The target is a GSKIP domain-containing protein from Pancrustacea.

Target sequence: MSCEEEKVLCKEQWRSEANAVIQDVSSGLLSAAVSEVLEITDGGIYINVSTLEGNKYCIELSPNGFAIVGNGFDVRDLKEKQYFETPYSLLDSLSPMYRENFYKQLSSKLEEVQKQRD

Starting minibinder sequence: SSPAEDPRILTIGLLPYQPLFLQILSVPDPERRAEALQGQIRIYRAYEARKREIERLRRAGEITDEQAVNRLGEARIQIYTDLRRLAKEAN

The two are predicted to dock like this:
Amino acid sequence: MSCEEEKVLCKEQWRSEANAVIQDVSSGLLSAAVSEVLEITDGGIYINVSTLEGNKYCIELSPNGFAIVGNGFDVRDLKEKQYFETPYSLLDSLSPMYRENFYKQLSSKLEEVQKQRD
Amino acid sequence: SSPAEDPRILTIGLLPYQPLFLQILSVPDPERRAEALQGQIRIYRAYEARKREIERLRRAGEITDEQAVNRLGEARIQIYTDLRRLAKEAN
């Protein structure tokens, strides 16, 4: 009767947010895609990633943030979850090549900015 | 030094919003780039203040743990939206 919604996002909004995340991180990964096996709910969505090292993970995106839920695509075989505020910090923890790709890009851009001052 | 080279700005930009920071660093006009970096700092500080307030309400028993989780999730999505808009407007 009173306030009905305590949902962070609906299914469509979770998919939209996941797609934005995928777009942001894909340059540092072999692949990233929303799971077509694990259901999208009002409580979140699952993203399958393959790192540049070739490792596969299933990541949960929910109101709690980002968590690794599986050591493979489309699986939720991990009992204990560690939540990260962003996909970037999660991927930094899992993939040295993801982290190195970011620092390479950062160094290149900072060099360009420094040249503008010279 | 310029705002783009301020260690505090670089540290904030290397926090959880890495791709958006790189996008702002790609802005060619130094004045617009500096303004965008300052905008990023303001948005991040507002987000941190929002998180602190939500946690205060939870500790005080004014909201449930579930309500706190949901409000933190909303704040997280909102800062992402705000930073994306900032980066788009700066380019």

All structures and binding effects here are computed predictions, not measurements.

Problem: What do L14M, P16M and L20F do to the starting binder?

Solution: Predicted affinity rises, and this mutant becomes the current lead. In helix 1, Pro16 only grazes the target's Thr86 and Tyr88, whereas the longer Met16 packs against Thr86. In helix 2, Phe20 brushes the target's Asp24 and Tyr88, where Leu20 has no lasting contact. Position 14 stays unengaged. Added packing may explain the gain, but no mutation is tested alone.

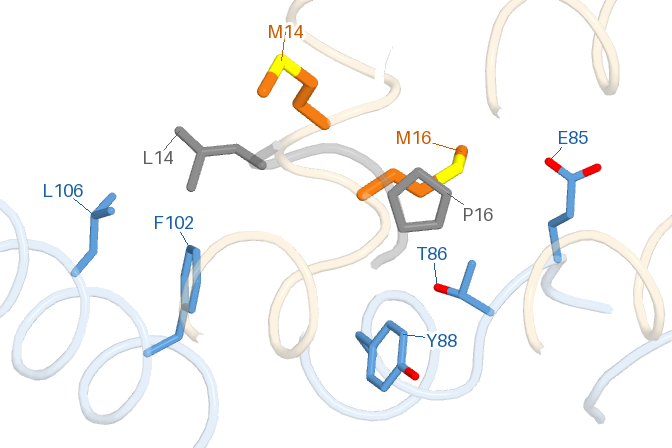
P16M and L14M with target residues Thr86, Tyr88 and Leu106, showing old side chains in gray, new ones in orange and the target's in blue. Throughout, dashed lines are the polar contacts of just the one model drawn; the text counts only contacts that most of the models share.

Problem: How does the current lead respond to L22V, L25A and E74R?

Solution: The set is predicted to be deleterious and is dropped. In helix 2, Val22 keeps the target's Phe102 and Leu106 but loses Gln105, and Ala25 gives up leucine's packing on its Lys109 and Leu110. The binder's Ser26 and Arg33 also lose contacts. Arg74 gains a hydrogen bond to the target's Lys7 backbone, but the thinner hydrophobic packing probably outweighs it.

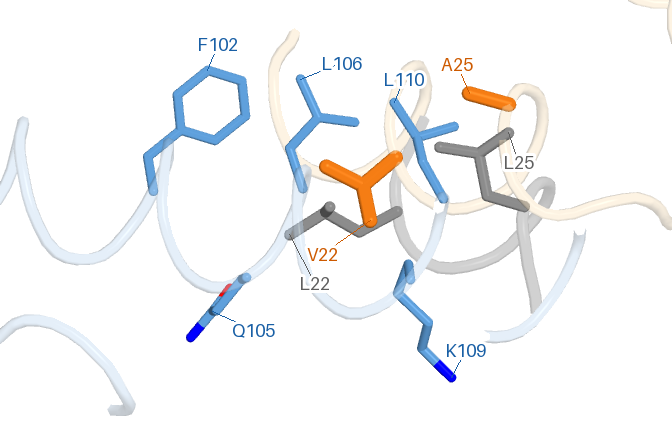
L22V and L25A with target residues Phe102, Gln105, Leu106, Lys109 and Leu110.

Problem: What follows from P19L, V27A and K51Y?

Solution: Predicted affinity falls sharply, and the lead stands. Its Pro19 rests against the target's Asp24 and Tyr88, Lys51 forms a salt bridge with the target's Glu85, and Val27 has no stable partner. Tyrosine removes the charge, and leucine may fit poorly in proline's place. The mutant cannot be placed reliably on the target, so these are inferences.

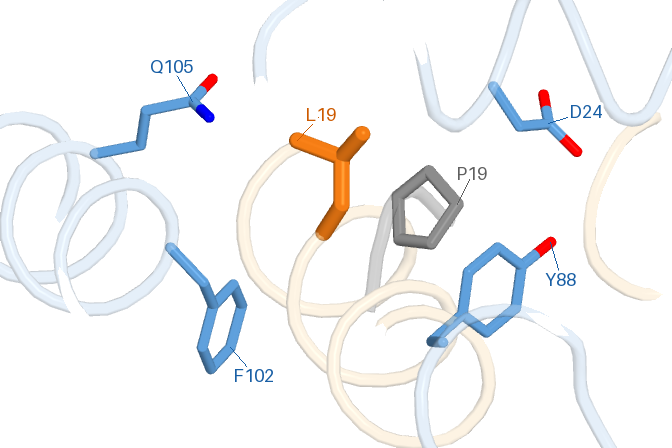
P19L, overlaid on the earlier pose, with target residues Asp24 and Tyr88.

Problem: How do Q18N, F21T, L25I and E74Y fare?

Solution: They are predicted to be strongly deleterious, leaving no dependable bound structure. In the lead, Gln18 hydrogen-bonds to the target's Asp92, while Phe21, Leu25 and Glu74 meet its Leu106, Lys109/Leu110 and Val8, respectively. Asparagine may be too short for that bond, and β-branched threonine and isoleucine may pack less well along helix 2.

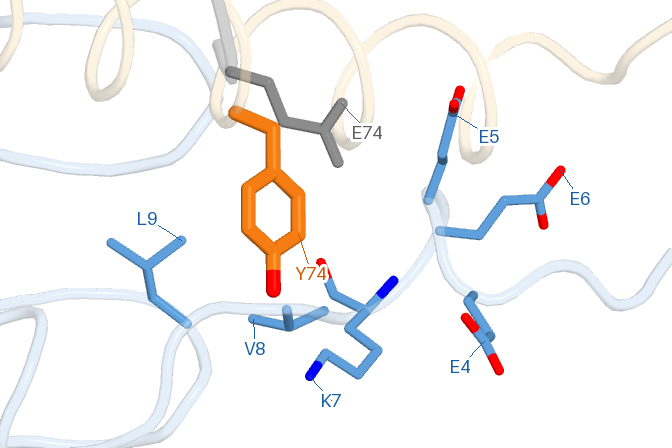
E74Y with target residues Glu4 through Leu9.

Problem: What happens when helix 4 takes E74A, R76T and R84K?

Solution: There is a large fall in predicted affinity, and the binding mode becomes uncertain. The lead's Arg76 hydrogen-bonds to the target's Pro63 backbone and lies against its Gly65, while Arg84 pairs with its Glu17. Threonine lacks arginine's reach, lysine keeps the charge without the broad guanidinium group, and Ala74 offers the target's Val8 less surface. Any of these could contribute.

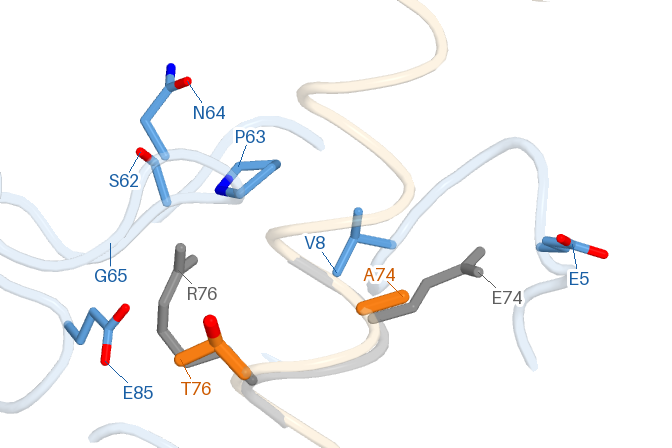
R76T and E74A with target residues Val8, Pro63, Gly65 and Glu85.

Problem: What is the effect of Y17D, L22S, V69S and N70Y?

Solution: This mutant is predicted to be highly deleterious, and its position on the target is unresolved. In the lead, Tyr17, Leu22, Val69 and Asn70 pack against the target's Thr86, Phe102 region, Pro63 and Val8, respectively. Small polar replacements at 17, 22 and 69 probably give up useful nonpolar surface, while Tyr70 may add awkward bulk.

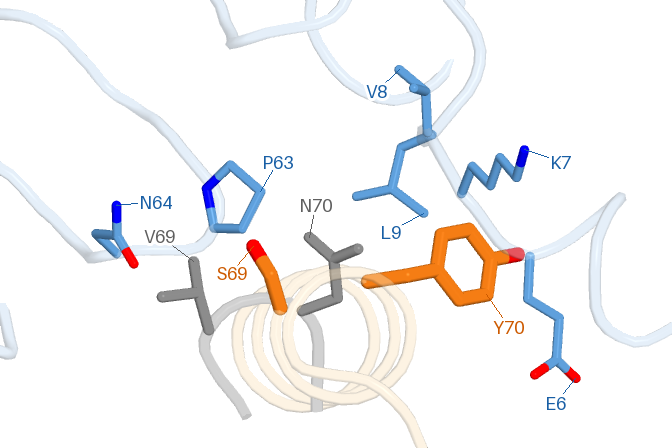
N70Y and V69S with target residues Glu6, Val8 and Pro63.

Problem: How do F20S, L22Y, G73M and E74L compare with the lead?

Solution: Predicted affinity falls steeply. Tyr22 meets the target's Gln105 and Lys109 but abandons its hydrophobic Phe102 and Leu106, and Ser20 loses phenylalanine's light contact. Met73 does pack against the target's Val8, Trp14 and Pro63, and Leu74 retains Val8, yet the binder's Tyr17 and Tyr80 lose packing. The new contacts apparently cannot repay those losses.

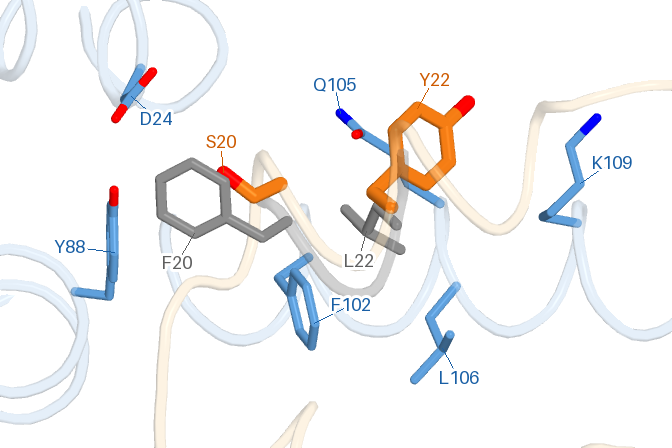
L22Y and F20S with target residues Tyr88, Phe102, Gln105, Leu106 and Lys109.

Problem: What do P28A, Y47E and G73A change?

Solution: Together they are predicted to be deleterious. Tyr47 in helix 3 packs against and hydrogen-bonds to the target's Glu85, whereas Glu47 does neither, plausibly because like charges repel. Ala73 sits more snugly than glycine on the target's Val8 and Pro63, but the binder's nearby Arg76 and Ile77 lose some packing. Loop position 28 stays marginal.

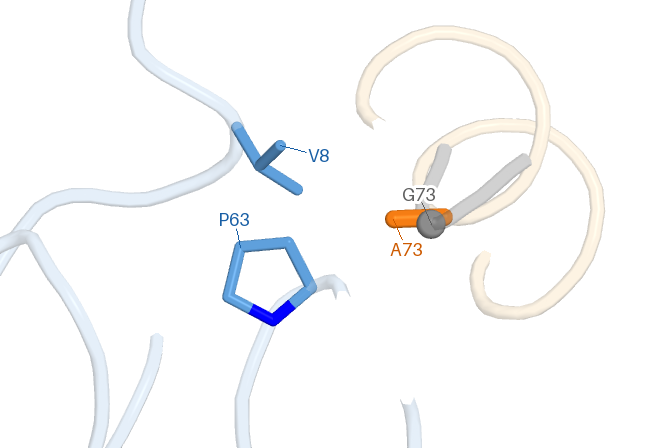
G73A with target residues Val8 and Pro63.

Problem: What if the binder receives P19R, L22R and Y47K?

Solution: Predicted affinity falls a long way, and no convincing complex emerges. Positive charge might seem to suit the target's Asp24 and Glu85, which the lead's Pro19 and Tyr47 touch. However, Pro19 also meets the target's Tyr88, and Leu22 its Phe102 and Leu106. Long, charged side chains probably suit those surfaces poorly.

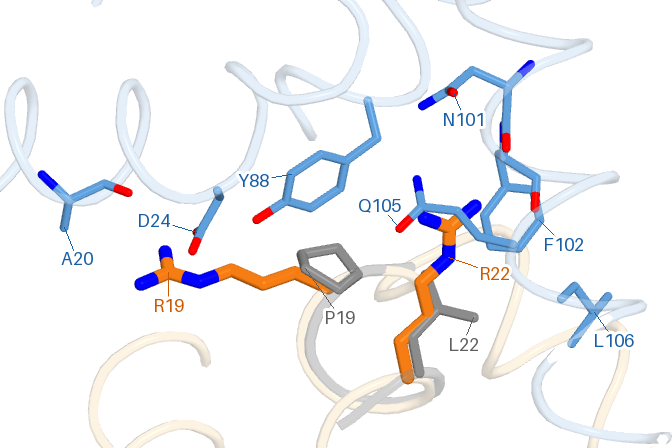
L22R and P19R, overlaid on the earlier pose, with target residues Asp24, Tyr88, Phe102 and Leu106.

Problem: How does the pair M16L and P28K perform?

Solution: It is predicted to be neutral and is not kept. Leu16 makes a backbone hydrogen bond to the target's Thr86 in place of methionine's packing, and Lys28, like proline, only skims the target's Gln116. Both positions appear to tolerate some change.

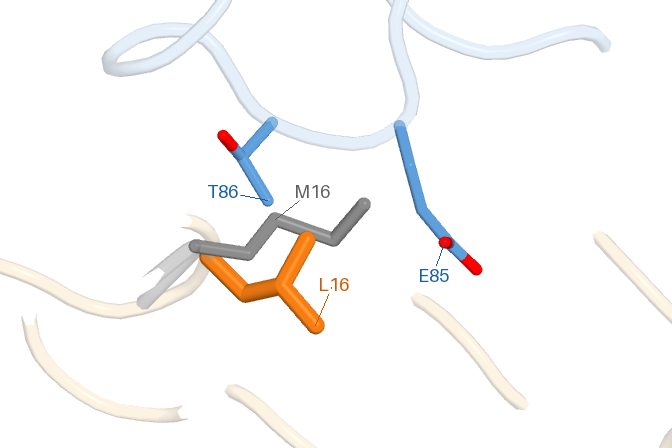
M16L with target residues Glu85 and Thr86.

Problem: What comes of Q18L, P19Y and S26D in helix 2?

Solution: The combination is predicted to be severely deleterious, with no trustworthy bound arrangement. The lead's Gln18 and Ser26 hydrogen-bond to the target's Asp92 and Lys109. A leucine side chain cannot replace the first bond, and tyrosine may crowd Pro19's seat on the target's Asp24 and Tyr88. Asp26 could in principle attract Lys109, but it does not rescue the mutant.

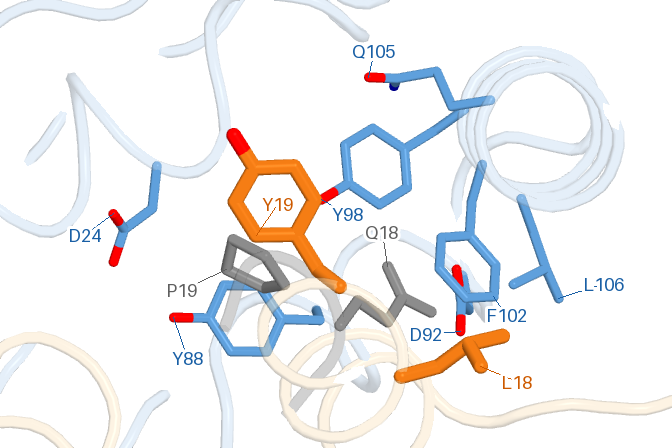
Q18L and P19Y, overlaid on the earlier pose, with target residues Asp24, Tyr88 and Asp92.

Problem: How does the lead take Q18F, P19L, E74Y and R76M?

Solution: Predicted affinity falls heavily, and the new contacts cannot be assigned. Phe18 and Met76 lack the polar groups with which Gln18 and Arg76 bond to the target's Asp92 and Pro63 backbone. That is a plausible cause, though Leu19 and Tyr74 may also disturb packing on the target's Tyr88 and Val8.

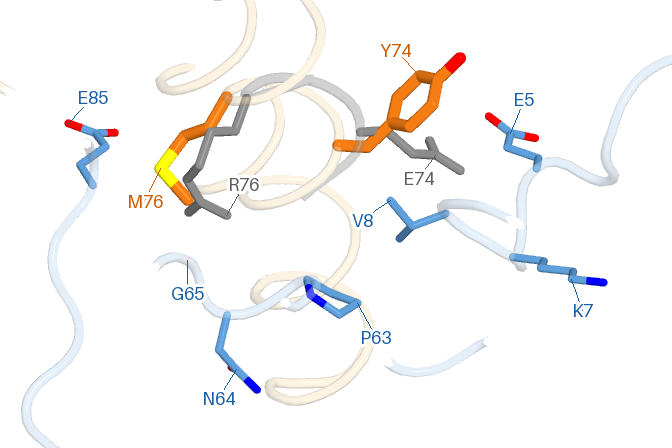
E74Y and R76M, overlaid on the earlier pose, with target residues Val8, Pro63 and Gly65.

Problem: What results from F21I, R33V, V69N and R84Y?

Solution: A strongly deleterious effect is predicted, and the binder's placement is doubtful. In the lead, Arg33 of helix 3 packs against the target's Val113 and hydrogen-bonds to its Gln116, a span valine is unlikely to cover. Tyr84 cannot keep the salt bridge to the target's Glu17. Ile21 and Asn69 may also fit its Leu106 and Pro63 less well.

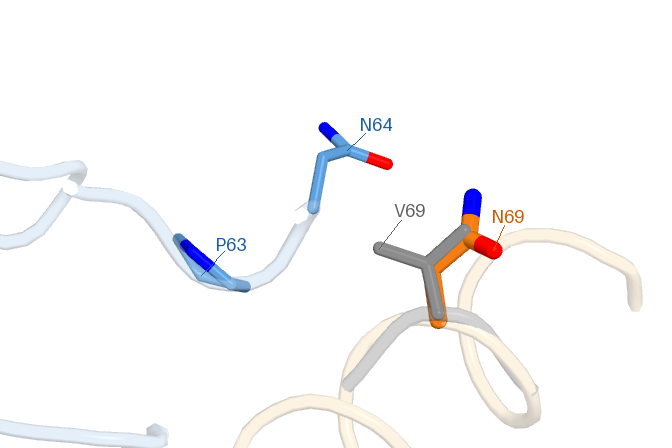
V69N, overlaid on the earlier pose, with target residues Pro63 and Asn64.

Problem: What about the charge-preserving R33K and E74D?

Solution: Predicted affinity falls. Lys33 retains arginine's contacts with the target's Val113 and Gln116, but the shorter Asp74 hardly reaches the target's Val8, and the binder's Tyr80 no longer packs against the target's Tyr88. The cost may therefore lie along helix 4, although the mutations are not separated.

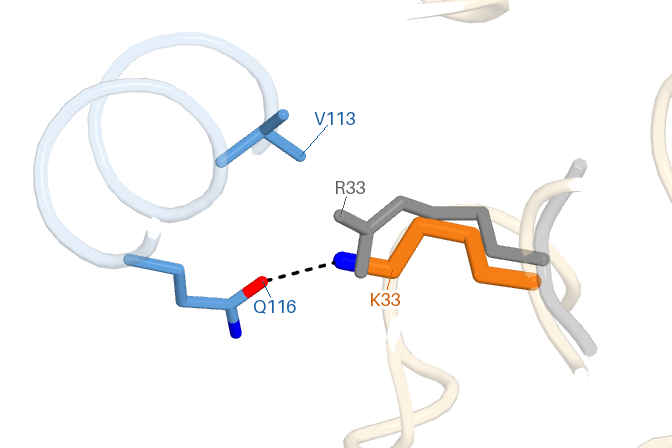
R33K with target residues Val113 and Gln116.

Problem: How do L22A, S26Q and I77Q affect the lead?

Solution: They are predicted to be very deleterious. Ala22 meets only the target's Lys109, forfeiting Phe102, Gln105 and Leu106, and Gln26 loses serine's hydrogen bond to Lys109. In helix 4, Ile77 packs against the target's Leu9 and Glu17, whereas polar Gln77 merely brushes Glu17. Lost hydrophobic packing on both helices is the likely reason.

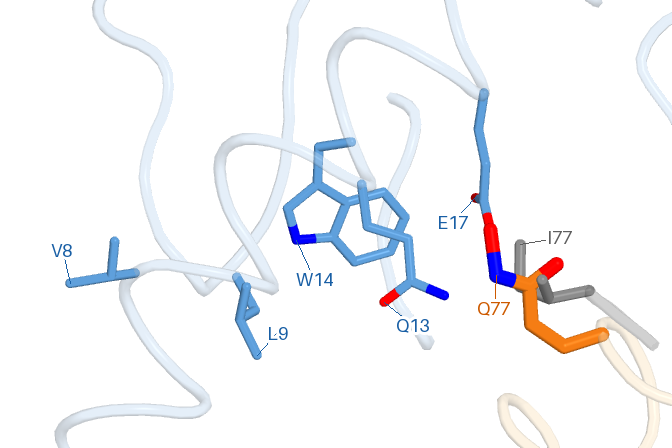
I77Q with target residues Leu9, Trp14 and Glu17.

Problem: What happens with R52A and Y80I?

Solution: The pair is predicted to be beneficial and joins the current lead. In helix 4, Ile80 packs against the target's Phe66, where Tyr80 leans on its Tyr88. The binder's Phe20 now settles onto the target's Asp24 and Tyr88, and Arg76 onto its Glu85, although packing on its Val8 and Leu9 loosens. The smaller, nonpolar isoleucine may let these neighbors seat better. Position 52 has no stable target contact before or after, but an indirect contribution remains possible.

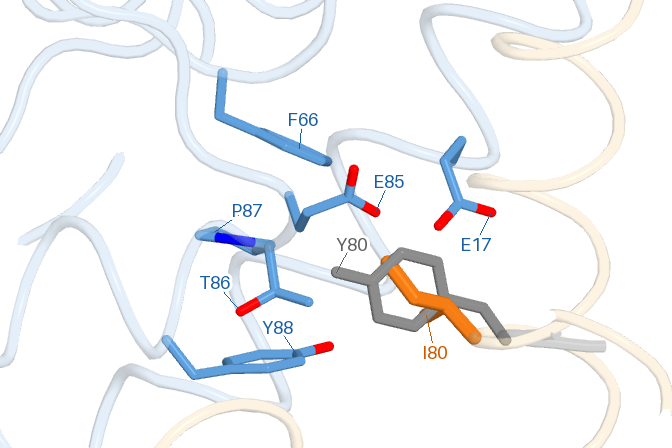
Y80I with target residues Phe66, Glu85 and Tyr88.

Problem: What do S1N and S2Y do at the binder's N-terminus?

Solution: Predicted affinity is essentially unchanged, so the lead keeps both serines. Neither loop position engages the target in either version, which is consistent with a neutral result.

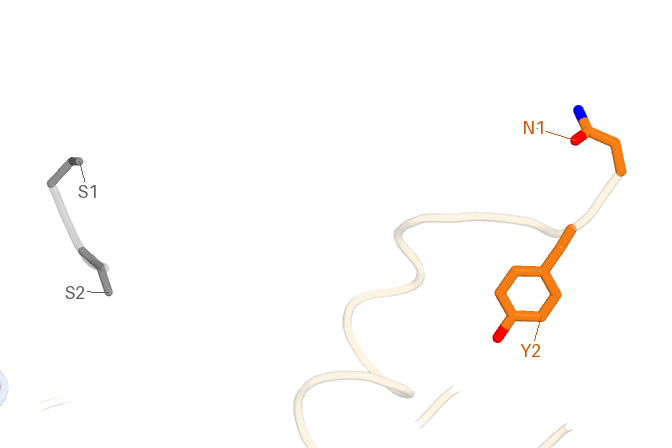
S1N and S2Y, with the old binder overlaid on the new pose and no target residue near enough to draw.

Problem: How do P7L, I24V, L72H and E74R fare?

Solution: Predicted affinity rises, making this mutant the current lead. Glu74 only grazes the target's Val8, whereas Arg74 hydrogen-bonds to the backbone of its Glu4, Glu5 and Lys7 and packs against Glu5. A long, positive hydrogen-bond donor plausibly suits this acidic stretch. Met16 also gains the target's Ser89, while positions 7, 24 and 72 stay out of steady contact. E74R is not isolated, however, and its earlier combination with L22V and L25A is predicted to be deleterious.

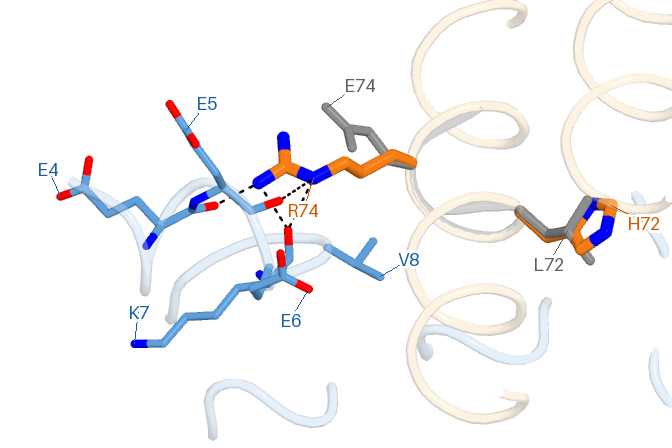
E74R and L72H with target residues Glu4 through Val8.

This last lead is the best design overall, with predicted affinity far above the start and a confidently modelled interface. It carries P7L, L14M, P16M, L20F, I24V, R52A, L72H, E74R and Y80I.

Final sequence: SSPAEDLRILTIGMLMYQPFFLQVLSVPDPERRAEALQGQIRIYRAYEARKAEIERLRRAGEITDEQAVNRHGRARIQIITDLRRLAKEAN

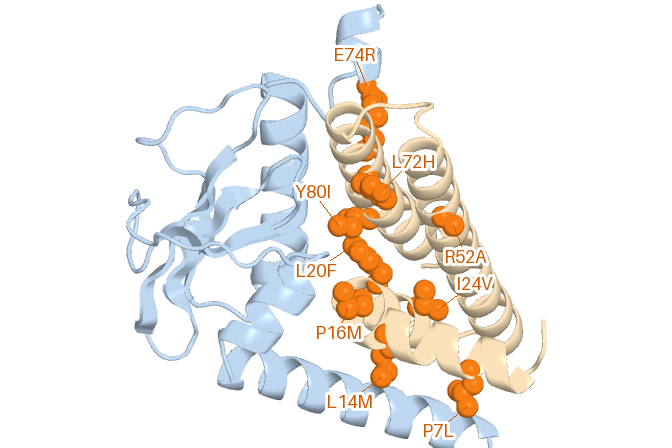
The whole final complex, with the target pale blue, the binder pale orange and side chains that differ from the start as orange spheres.

The predictions favor a binder that covers the target's Phe102, Leu106 and Leu110 with hydrophobic side chains, here Met14, Phe21, Leu22 and Leu25. Hydrogen bonds flank this patch, from the binder's Gln18, Ser26 and Arg33 to the target's Asp92, Lys109 and Gln116. Compact Pro19 and aromatic Phe20 suit the target's Asp24 and Tyr88, while Met16, Tyr17 and Tyr47 engage its loop at Glu85 and Thr86.

On helix 4, they favor isoleucines at 77 and 80 against the target's Leu9 and Phe66, and arginines facing backbone and acidic groups: Arg74 at the target's N-terminus, Arg76 at its Pro63 and Glu85, and Arg84 at its Glu17 and Asp24. They disfavor replacing the binder's Gln18, Pro19, Phe21, Leu22 or Leu25, putting a charge at 47 or a polar residue at 77, and giving up Arg76 or Arg84, though each of these warnings rests on mutants with several changes at once.